# Editing a nanobody against a Roadblock/LAMTOR2 domain protein

The chemical problem at this site was one of mixed character: greasy leucine, methionine and tryptophan side chains lay among charged and polar groups, spread over helices, strands and loops. A binder had to cover the former without stranding the latter. The target was a Roadblock/LAMTOR2 domain-containing protein from Zoogloeaceae, possibly just one domain of it, and the binder was a nanobody.

Target sequence: MSAQHALQQVLHTPNVLGYVLCGADGQVVARDGRETDALTGVLVHFTRVAGQFGQRFGLDSFHEAQIHGKPLTVLCLPWQGGALGVVLDSRARLAEVALTVRRAMDGE

Starting nanobody: QVQLQESGGGLVQPGGSLRLSCAASGRTFNLFGMGWFRQAPGKGREFVASINYNGGTADYTDSVKGRFTISRDNAKNTMYLQMNNLKPEDTATYYCARLRFTKYGYGPESYSHWGQGTQVTVSS

This is the structural model for those sequences.
Amino acid sequence: MSAQHALQQVLHTPNVLGYVLCGADGQVVARDGRETDALTGVLVHFTRVAGQFGQRFGLDSFHEAQIHGKPLTVLCLPWQGGALGVVLDSRARLAEVALTVRRAMDGE
Amino acid sequence: QVQLQESGGGLVQPGGSLRLSCAASGRTFNLFGMGWFRQAPGKGREFVASINYNGGTADYTDSVKGRFTISRDNAKNTMYLQMNNLKPEDTATYYCARLRFTKYGYGPESYSHWGQGTQVTVSS
């Protein structure tokens, strides 16, 4: 099974529109779906800031971040120093989506 | 669904070397961080080393820095632990583990899948 296959399960989750998987250096490792163009730029910037914040406070990685907008929500989950960004329509239940993503990727 | 299998353990004299391998099943190996833990009798599992998804970053517990090297070969779905200058205190069962997708850290709770373990015994 490829990584794209596991991320396809994320994409098939209700109210998920698209995703971007971004490494610590800002490289896009994978992306699919809709509404992802702006997410790529934001996710790269977010991962840099989160890394700087963690260094200055001696924290581990962030656990979860949410960015709420008018038609869309972005859910950010940490990934190996970078992040997975998931674009959701406003009807999504974020805790359920985050759980679904973790289960799909971890193979539960 | 993911299976992890360690190999390469054994009996070695102090100062000796061993190389452990961890073979992983599946096609998603290159998306996950990996780690090595060890457990001596009567103790909990101790973090030894970790490596990120592409091998670009590695972390080690202080007692093994300079002696152990973690590495990975994503084309072979395999992680390694090169253990040099082994000491009796390194005697333990060594486990490989796969990080949860959204985790990064040193505690065993951050890992979703574990191998069966391989015994390393350092004795004269």

All structures and effects on binding were computed, with each verdict resting on a prediction of the interface and none on measurement. Numbering ran sequentially along each chain, without an antibody scheme. Every edit was to the binder, and each mutant was built on and compared with the current lead, initially the starting nanobody.

## Methionine 34 to leucine and threonine 102 to serine

Met34 in CDR1 had no stable target contact, while Thr102 in CDR3 lay against target Leu77 and Pro78 and hydrogen-bonded to target Arg102. The mutant came out behind in the prediction. Leu34 was also out of contact. Ser102 kept Pro78 and bonded to its backbone but lost the other two partners, perhaps for lack of threonine's methyl group.

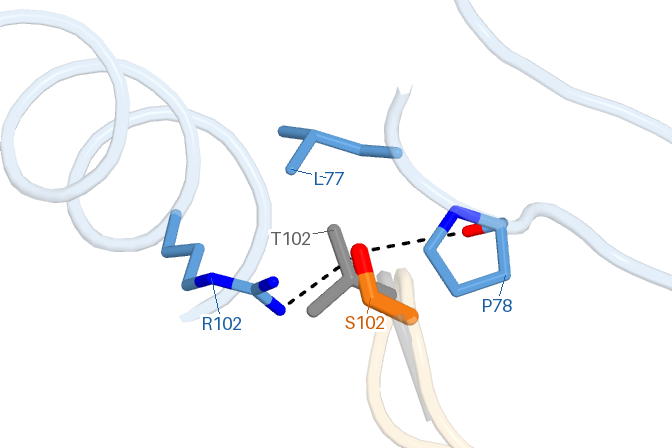
Threonine 102 to serine near target Leu77, Pro78 and Arg102, with the old side chain gray, the new one orange and target residues blue. In every panel, a dashed line is a polar contact in that particular model; a bond that most other predictions lack is treated as absent in the text.

## Phenylalanine 101 to serine and glycine 105 to alanine

In CDR3, Phe101 nestled against target Trp79, Leu84 and Met105, its backbone bonding to target Asp106; Gly105 grazed target Asp60. The prediction put this mutant far behind, with no reliable pose. Serine probably could not fill the ring's hydrophobic niche, although losing glycine's flexibility may also have mattered.

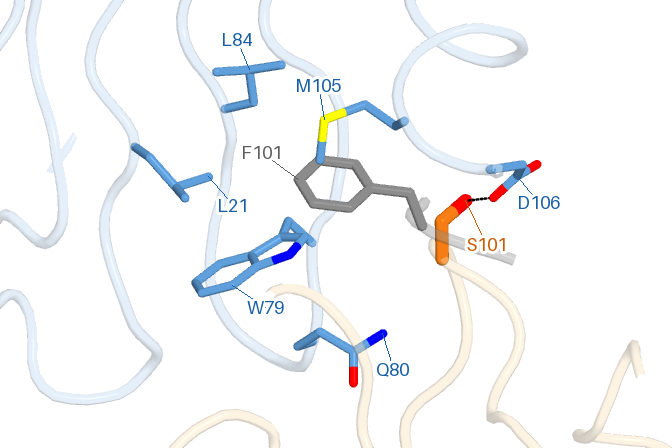
Phenylalanine 101 to serine beside target Trp79, Leu84 and Met105.

## Leucine 31 to arginine and asparagine 52 to glutamine

Leu31 in CDR1 rested on target Ala3 and made a backbone hydrogen bond to target Trp79. Asn52 in CDR2 brushed target Gln80. This pair came out far behind, and its predicted placement was uncertain. A long, charged arginine may have suited the nonpolar patch poorly.

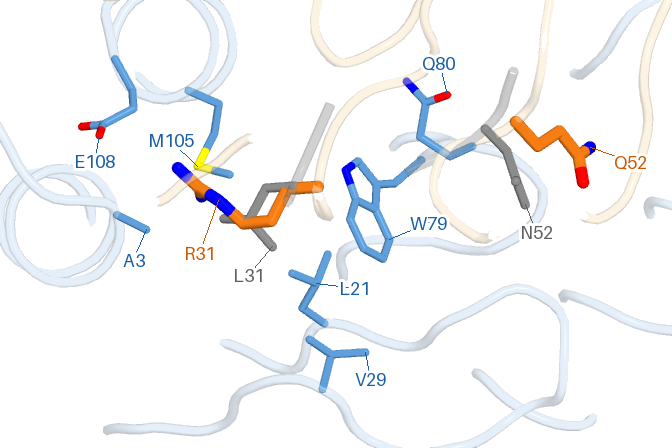
Leucine 31 to arginine and asparagine 52 to glutamine near target Ala3, Trp79 and Gln80.

## Leucine 99 to tyrosine and phenylalanine 101 to lysine

Leu99 in CDR3 only skimmed target Gln80, whereas Phe101 occupied the target's Trp79, Leu84 and Met105 cluster. The mutant fell far behind in the prediction and could not be placed with confidence. Burying lysine's charge there would be costly, and Tyr99 may have added crowding.

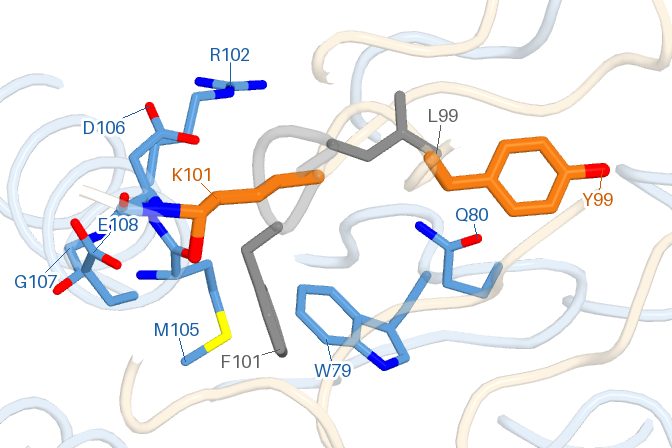
Phenylalanine 101 to lysine and leucine 99 to tyrosine near target Trp79, Gln80 and Met105.

## Tyrosine 53 to glutamate and leucine 99 to arginine

Tyr53 in CDR2 leaned on target Trp79 and Gln80, its backbone bonding to the latter; Leu99 lightly touched the same glutamine. In the prediction the mutant finished far behind, without a dependable pose. Both edits replaced largely nonpolar bulk with charge, plausibly a poor exchange near a tryptophan.

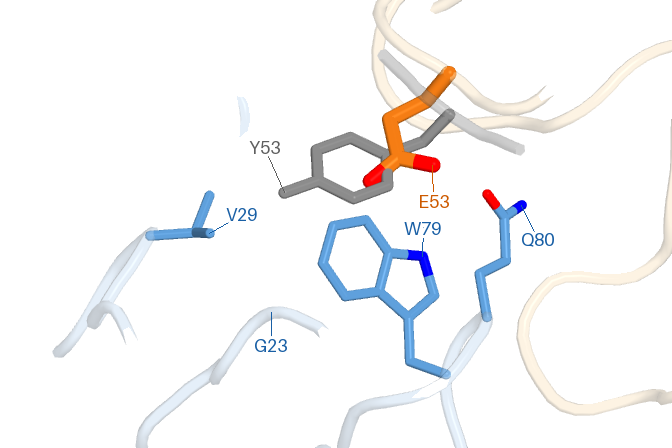
Tyrosine 53 to glutamate near target Val29, Trp79 and Gln80.

## Arginine 27 to isoleucine and serine 112 to tyrosine

Arg27 in CDR1 lay against target Met1, and Ser112 in CDR3 had no lasting contact. The mutant came out behind in the prediction. Ile27 scarcely reached Met1, but Tyr112 met target Asp106 and bonded to its backbone, while binder Gly26 and Thr28 gained hydrogen bonds to the target's N-terminal backbone. These gains left the setback unexplained.

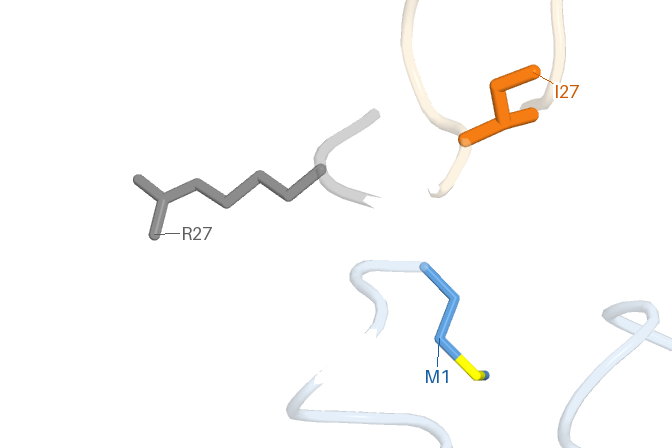
Arginine 27 to isoleucine near target Met1, with the old binder laid onto the new pose.

## Tyrosine 53 to threonine and phenylalanine 101 to methionine

Both original rings touched target Trp79, with Tyr53 also on target Gln80 and Phe101 on target Leu84 and Met105. The prediction left this mutant far behind. The pose shifted: Thr53 kept only Gln80, Met101 traded Leu84 for target Leu77, and binder Thr102 lost its bond to target Arg102. New polar contacts, including a salt bridge from binder Arg98 to target Asp106, apparently could not replace the aromatic packing.

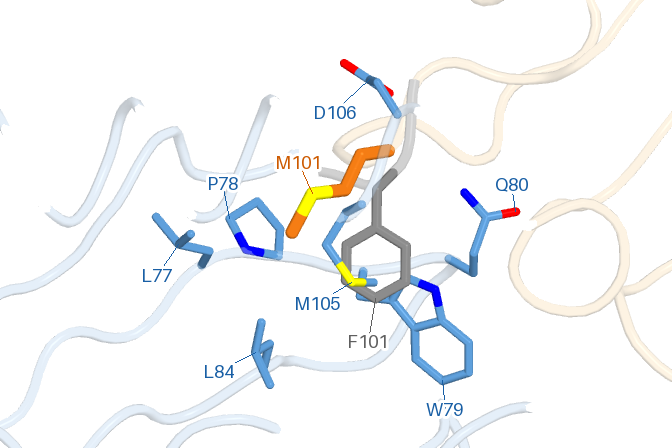
Phenylalanine 101 to methionine among target Leu77, Trp79, Leu84 and Met105.

## Arginine 27 to isoleucine and tyrosine 104 to threonine

Arg27 rested on target Met1, while Tyr104 in CDR3 grazed target Asp60 and Gln80. This mutant came out ahead in the prediction and became the current lead. Ile27 hardly touched Met1, and Thr104 had no steady partner. Binder Arg98 gained a hydrogen bond to the target Asp106 backbone, while binder Gly33 lost its bond to Gln80. Removing a bulky, little-used ring may have let CDR3 settle.

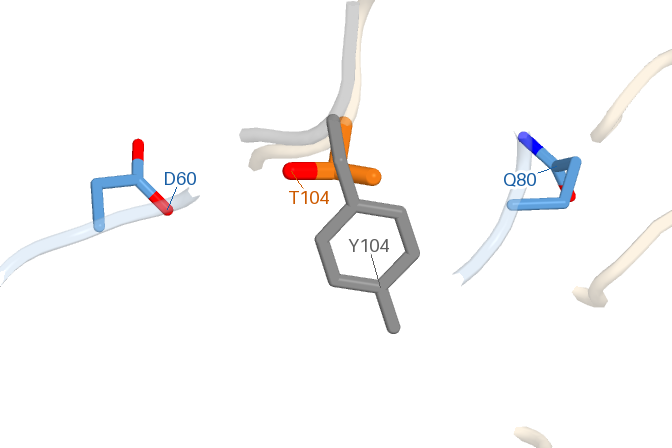
Tyrosine 104 to threonine near target Asp60 and Gln80.

## Arginine 98 to leucine and threonine 102 to glycine

Arg98 in CDR3 bonded to the target Asp106 backbone; Thr102 contacted target Pro78 and bonded to target Arg102. The mutant dropped far behind in the prediction, with no trustworthy pose. Neither replacement offered a side-chain hydrogen bond, so two polar anchors were probably lost together.

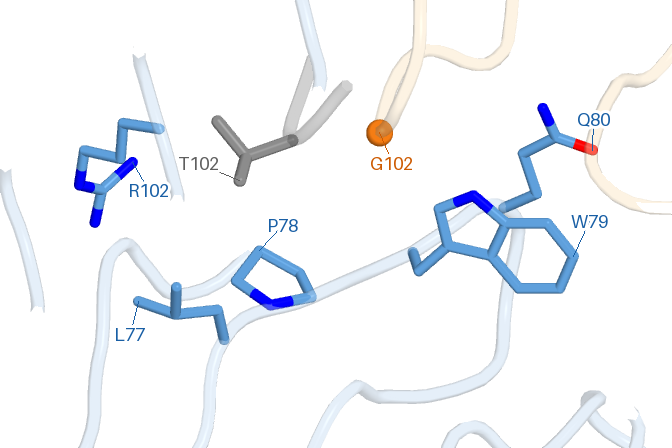
Threonine 102 to glycine near target Leu77, Pro78 and Arg102.

## Glycine 26 to methionine and tyrosine 53 to phenylalanine

Gly26 in CDR1 brushed target Met1, and Tyr53 lay on target Trp79 and Gln80. Together the edits came out behind in the prediction. Phe53 preserved tyrosine's contacts, Met26 found no stable partner, and binder Thr102 stopped packing against target Arg102. The contacts did not single out a cause.

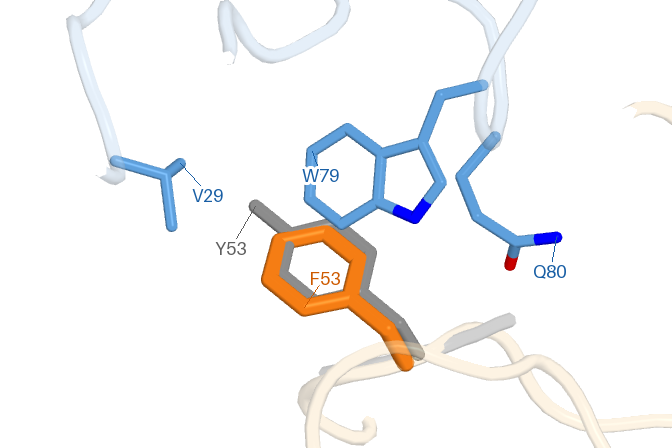
Tyrosine 53 to phenylalanine beside target Val29, Trp79 and Gln80.

## Leucine 99 to glutamine and phenylalanine 101 to tyrosine

Leu99 skimmed target Gln80, and Phe101 sat against target Trp79, Leu84 and Met105. The prediction placed the mutant far behind and yielded no convincing pose. The niche may have rejected even an added hydroxyl, but every edit at 99 had also made that position more polar, so the effects could not be separated.

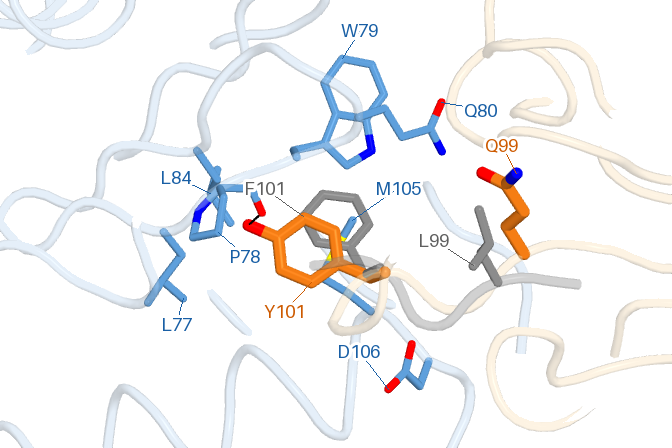
Phenylalanine 101 to tyrosine and leucine 99 to glutamine near target Trp79, Gln80, Leu84 and Met105.

## Methionine 34 to leucine and lysine 103 to alanine

Met34 lacked a steady contact, and Lys103 in CDR3 just reached target Gln80. The mutant moved ahead in the prediction and became the current lead. Neither new residue held the target, yet binder Tyr53 gained target Val29, Phe101 gained target Leu21, and Gly26 formed a backbone bond with target Met1. Binder Thr102 lost packing against target Arg102. The benefit seemed indirect, perhaps a better seating of the rings.

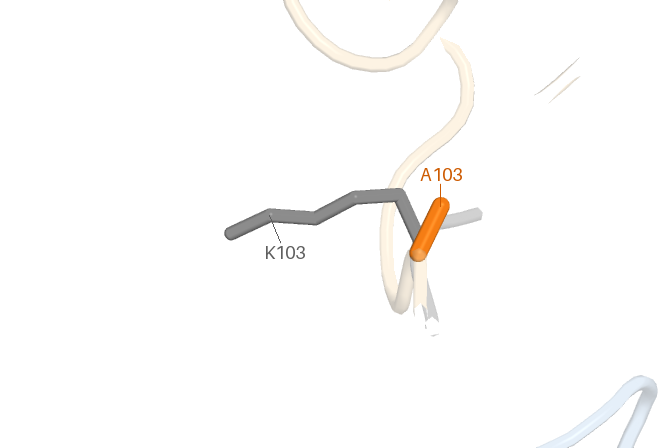
Lysine 103 to alanine, with no target residue close enough to be drawn.

## Tyrosine 53 to tryptophan and proline 108 to glutamate

Tyr53 now covered target Val29, Trp79 and Gln80, while Pro108 in CDR3 had no persistent contact. This mutant came out ahead in the prediction and took over as the current lead. Trp53 kept the same partners, possibly covering them more fully, and the new glutamate stayed out of contact. Binder Tyr106 gained a hydrogen bond to Gln80, though binder Phe32 loosened from target Met105 and binder Arg100 lost a salt bridge to the target's own Glu108.

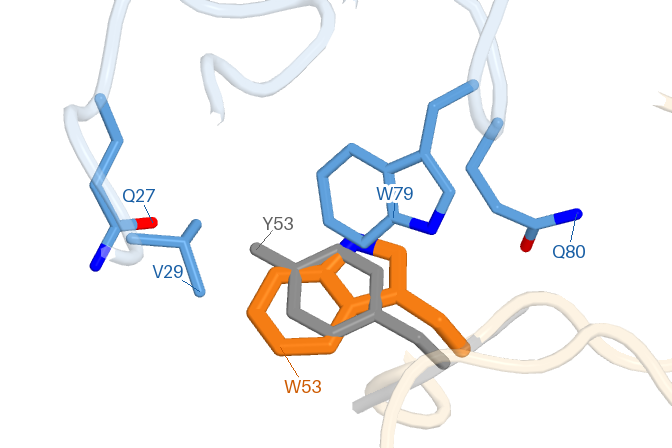
Tyrosine 53 to tryptophan beside target Val29, Trp79 and Gln80.

## Arginine 98 to tyrosine and threonine 104 to serine

Arg98 bonded to the target Asp106 backbone, and Thr104 had by now settled against target Ser61, His63 and Pro78. The mutant ended far behind in the prediction, its pose unresolved. Losing either arginine's reach or threonine's methyl group could have been responsible.

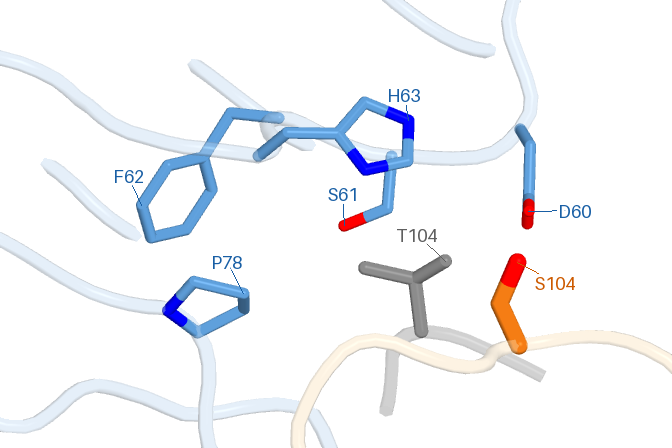
Threonine 104 to serine near target Ser61, His63 and Pro78, with the mutant laid onto the earlier design's pose.

## Asparagine 52 to histidine and arginine 98 to tyrosine

Asn52 grazed target Gln80, and Arg98 held the target Asp106 backbone. The prediction set this pair far behind, with no credible placement. Every mutant lacking Arg98 had fared similarly, suggesting that its long, positive side chain suited the target's acidic C-terminus, although it was never changed alone.

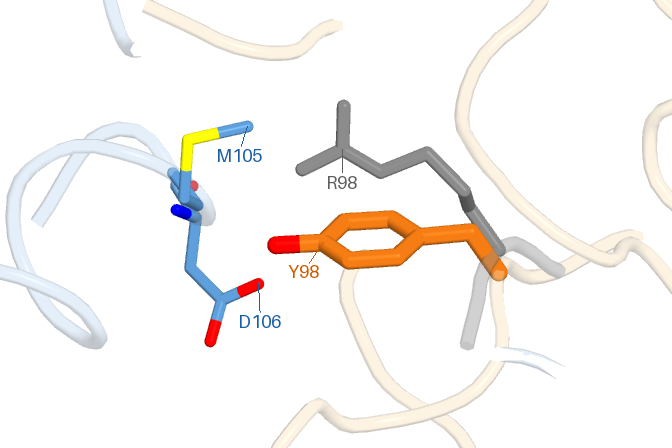
Arginine 98 to tyrosine near target Met105 and Asp106, with the mutant laid onto the earlier design's pose.

## Phenylalanine 32 to leucine and tyrosine 106 to leucine

Phe32 in CDR1 lightly touched target Gln80, Met105 and Asp106; Tyr106 in CDR3 hydrogen-bonded to Gln80. The mutant came out far behind in the prediction. Leu32 still brushed Gln80 and Met105, but Leu106 lost contact. Binder Thr28 left target Ser2 and bonded to the Met105 backbone, and binder Arg98 formed a salt bridge with Asp106. The rings may have helped hold the loops in place.

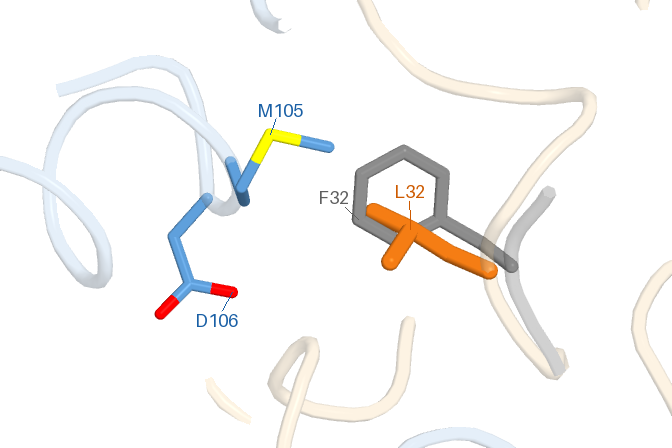
Phenylalanine 32 to leucine near target Met105 and Asp106.

## Phenylalanine 32 to glycine and glycine 33 to valine

Both CDR1 residues skimmed target Gln80, with Phe32 also near target Met105 and Asp106. In the prediction this mutant trailed far behind and had no secure pose. Removing a ring while putting a branched side chain in glycine's place may have distorted the loop.

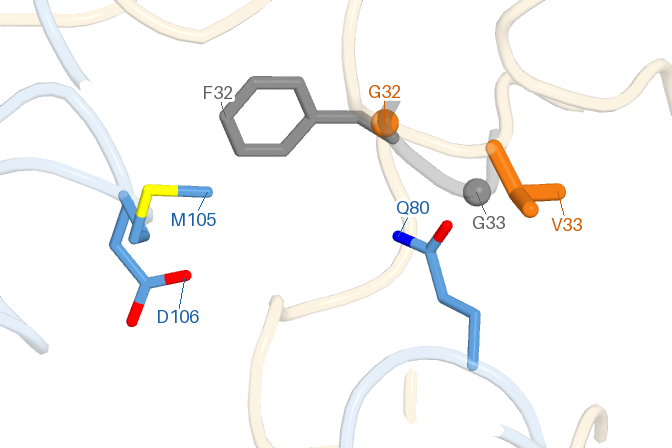
Phenylalanine 32 to glycine and glycine 33 to valine near target Gln80, Met105 and Asp106.

## Asparagine 52 to arginine and threonine 102 to aspartate

Asn52 brushed target Gln80, while Thr102 lay on target Leu77 and Pro78 and bonded to target Arg102. The mutant landed far behind in the prediction. Asp102 formed a salt bridge with that arginine but lost Leu77, and Arg52 found no steady partner. Binder Trp53 lost Gln80, and Phe101 lost target Leu21. The lost packing apparently outweighed several new polar contacts.

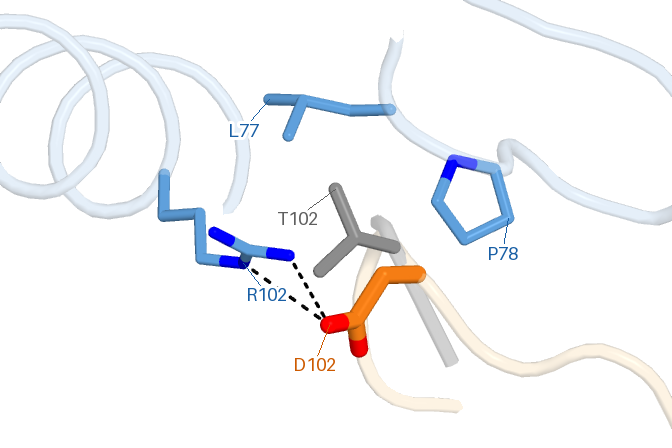
Threonine 102 to aspartate near target Leu77, Pro78 and Arg102.

## Asparagine 30 to serine and tyrosine 106 to alanine

Asn30 in CDR1 grazed target Ala3, and Tyr106 bonded to target Gln80. This mutant came out behind in the prediction. Ser30 kept the light contact, but Ala106 made none, and binder Thr104 slipped off target Ser61 and Pro78. Tyr106 may have supported that part of CDR3, and restored contacts from binder Phe32 and Arg100 did not compensate.

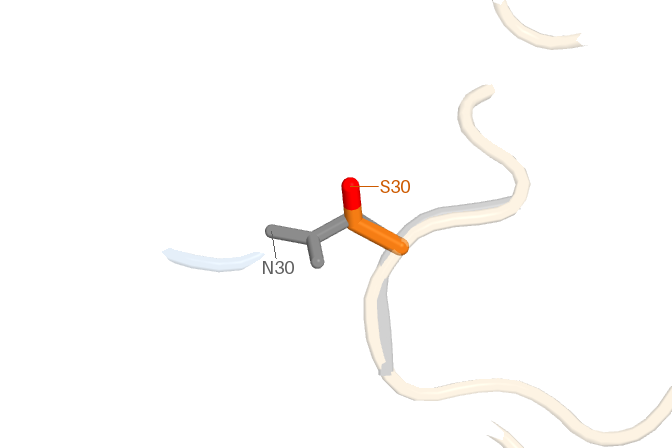
Asparagine 30 to serine, with no target residue close enough to be drawn.

## The resulting design

The best design carried arginine 27 to isoleucine, methionine 34 to leucine, tyrosine 53 to tryptophan, lysine 103 to alanine, tyrosine 104 to threonine and proline 108 to glutamate. It came out far ahead of the start in the prediction, with a confidently modelled interface. Because the edits arrived in pairs, none could be credited alone.

Final nanobody: QVQLQESGGGLVQPGGSLRLSCAASGITFNLFGLGWFRQAPGKGREFVASINWNGGTADYTDSVKGRFTISRDNAKNTMYLQMNNLKPEDTATYYCARLRFTATGYGEESYSHWGQGTQVTVSS

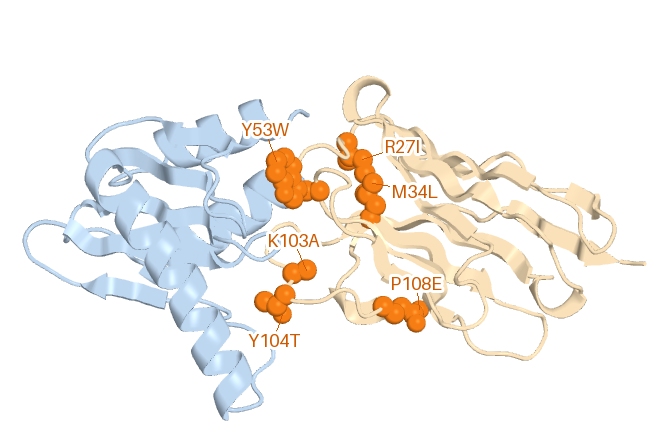
The whole final complex, with the target pale blue, the binder pale orange and side chains that differ from the start as orange spheres.

## What the predictions favored at this site

The predictions favored nonpolar packing around target Trp79: binder Leu31 also reaching target Ala3 and Leu21, a large aromatic at binder 53 over target Val29 and Gln80, and binder Phe101 against target Leu21, Leu84 and Met105. Small, branched threonines suited binder 102, which joined packing on target Leu77 and Pro78 to a hydrogen bond with target Arg102, and binder 104, against target Ser61, His63 and Pro78. Binder Arg98 and Tyr106 supplied hydrogen bonds to target Asp106 and Gln80, respectively. At the edges, binder Thr28 rested on target Ser2 and Ala3, and binder Arg100 on Asp106.

The predictions disfavored mutants that put charge or small polar groups in the hydrophobic positions, enlarged Asn52, made Leu99 more polar, or removed Arg98 or the rings at 32 and 106. They also argued against trading close packing for a salt bridge.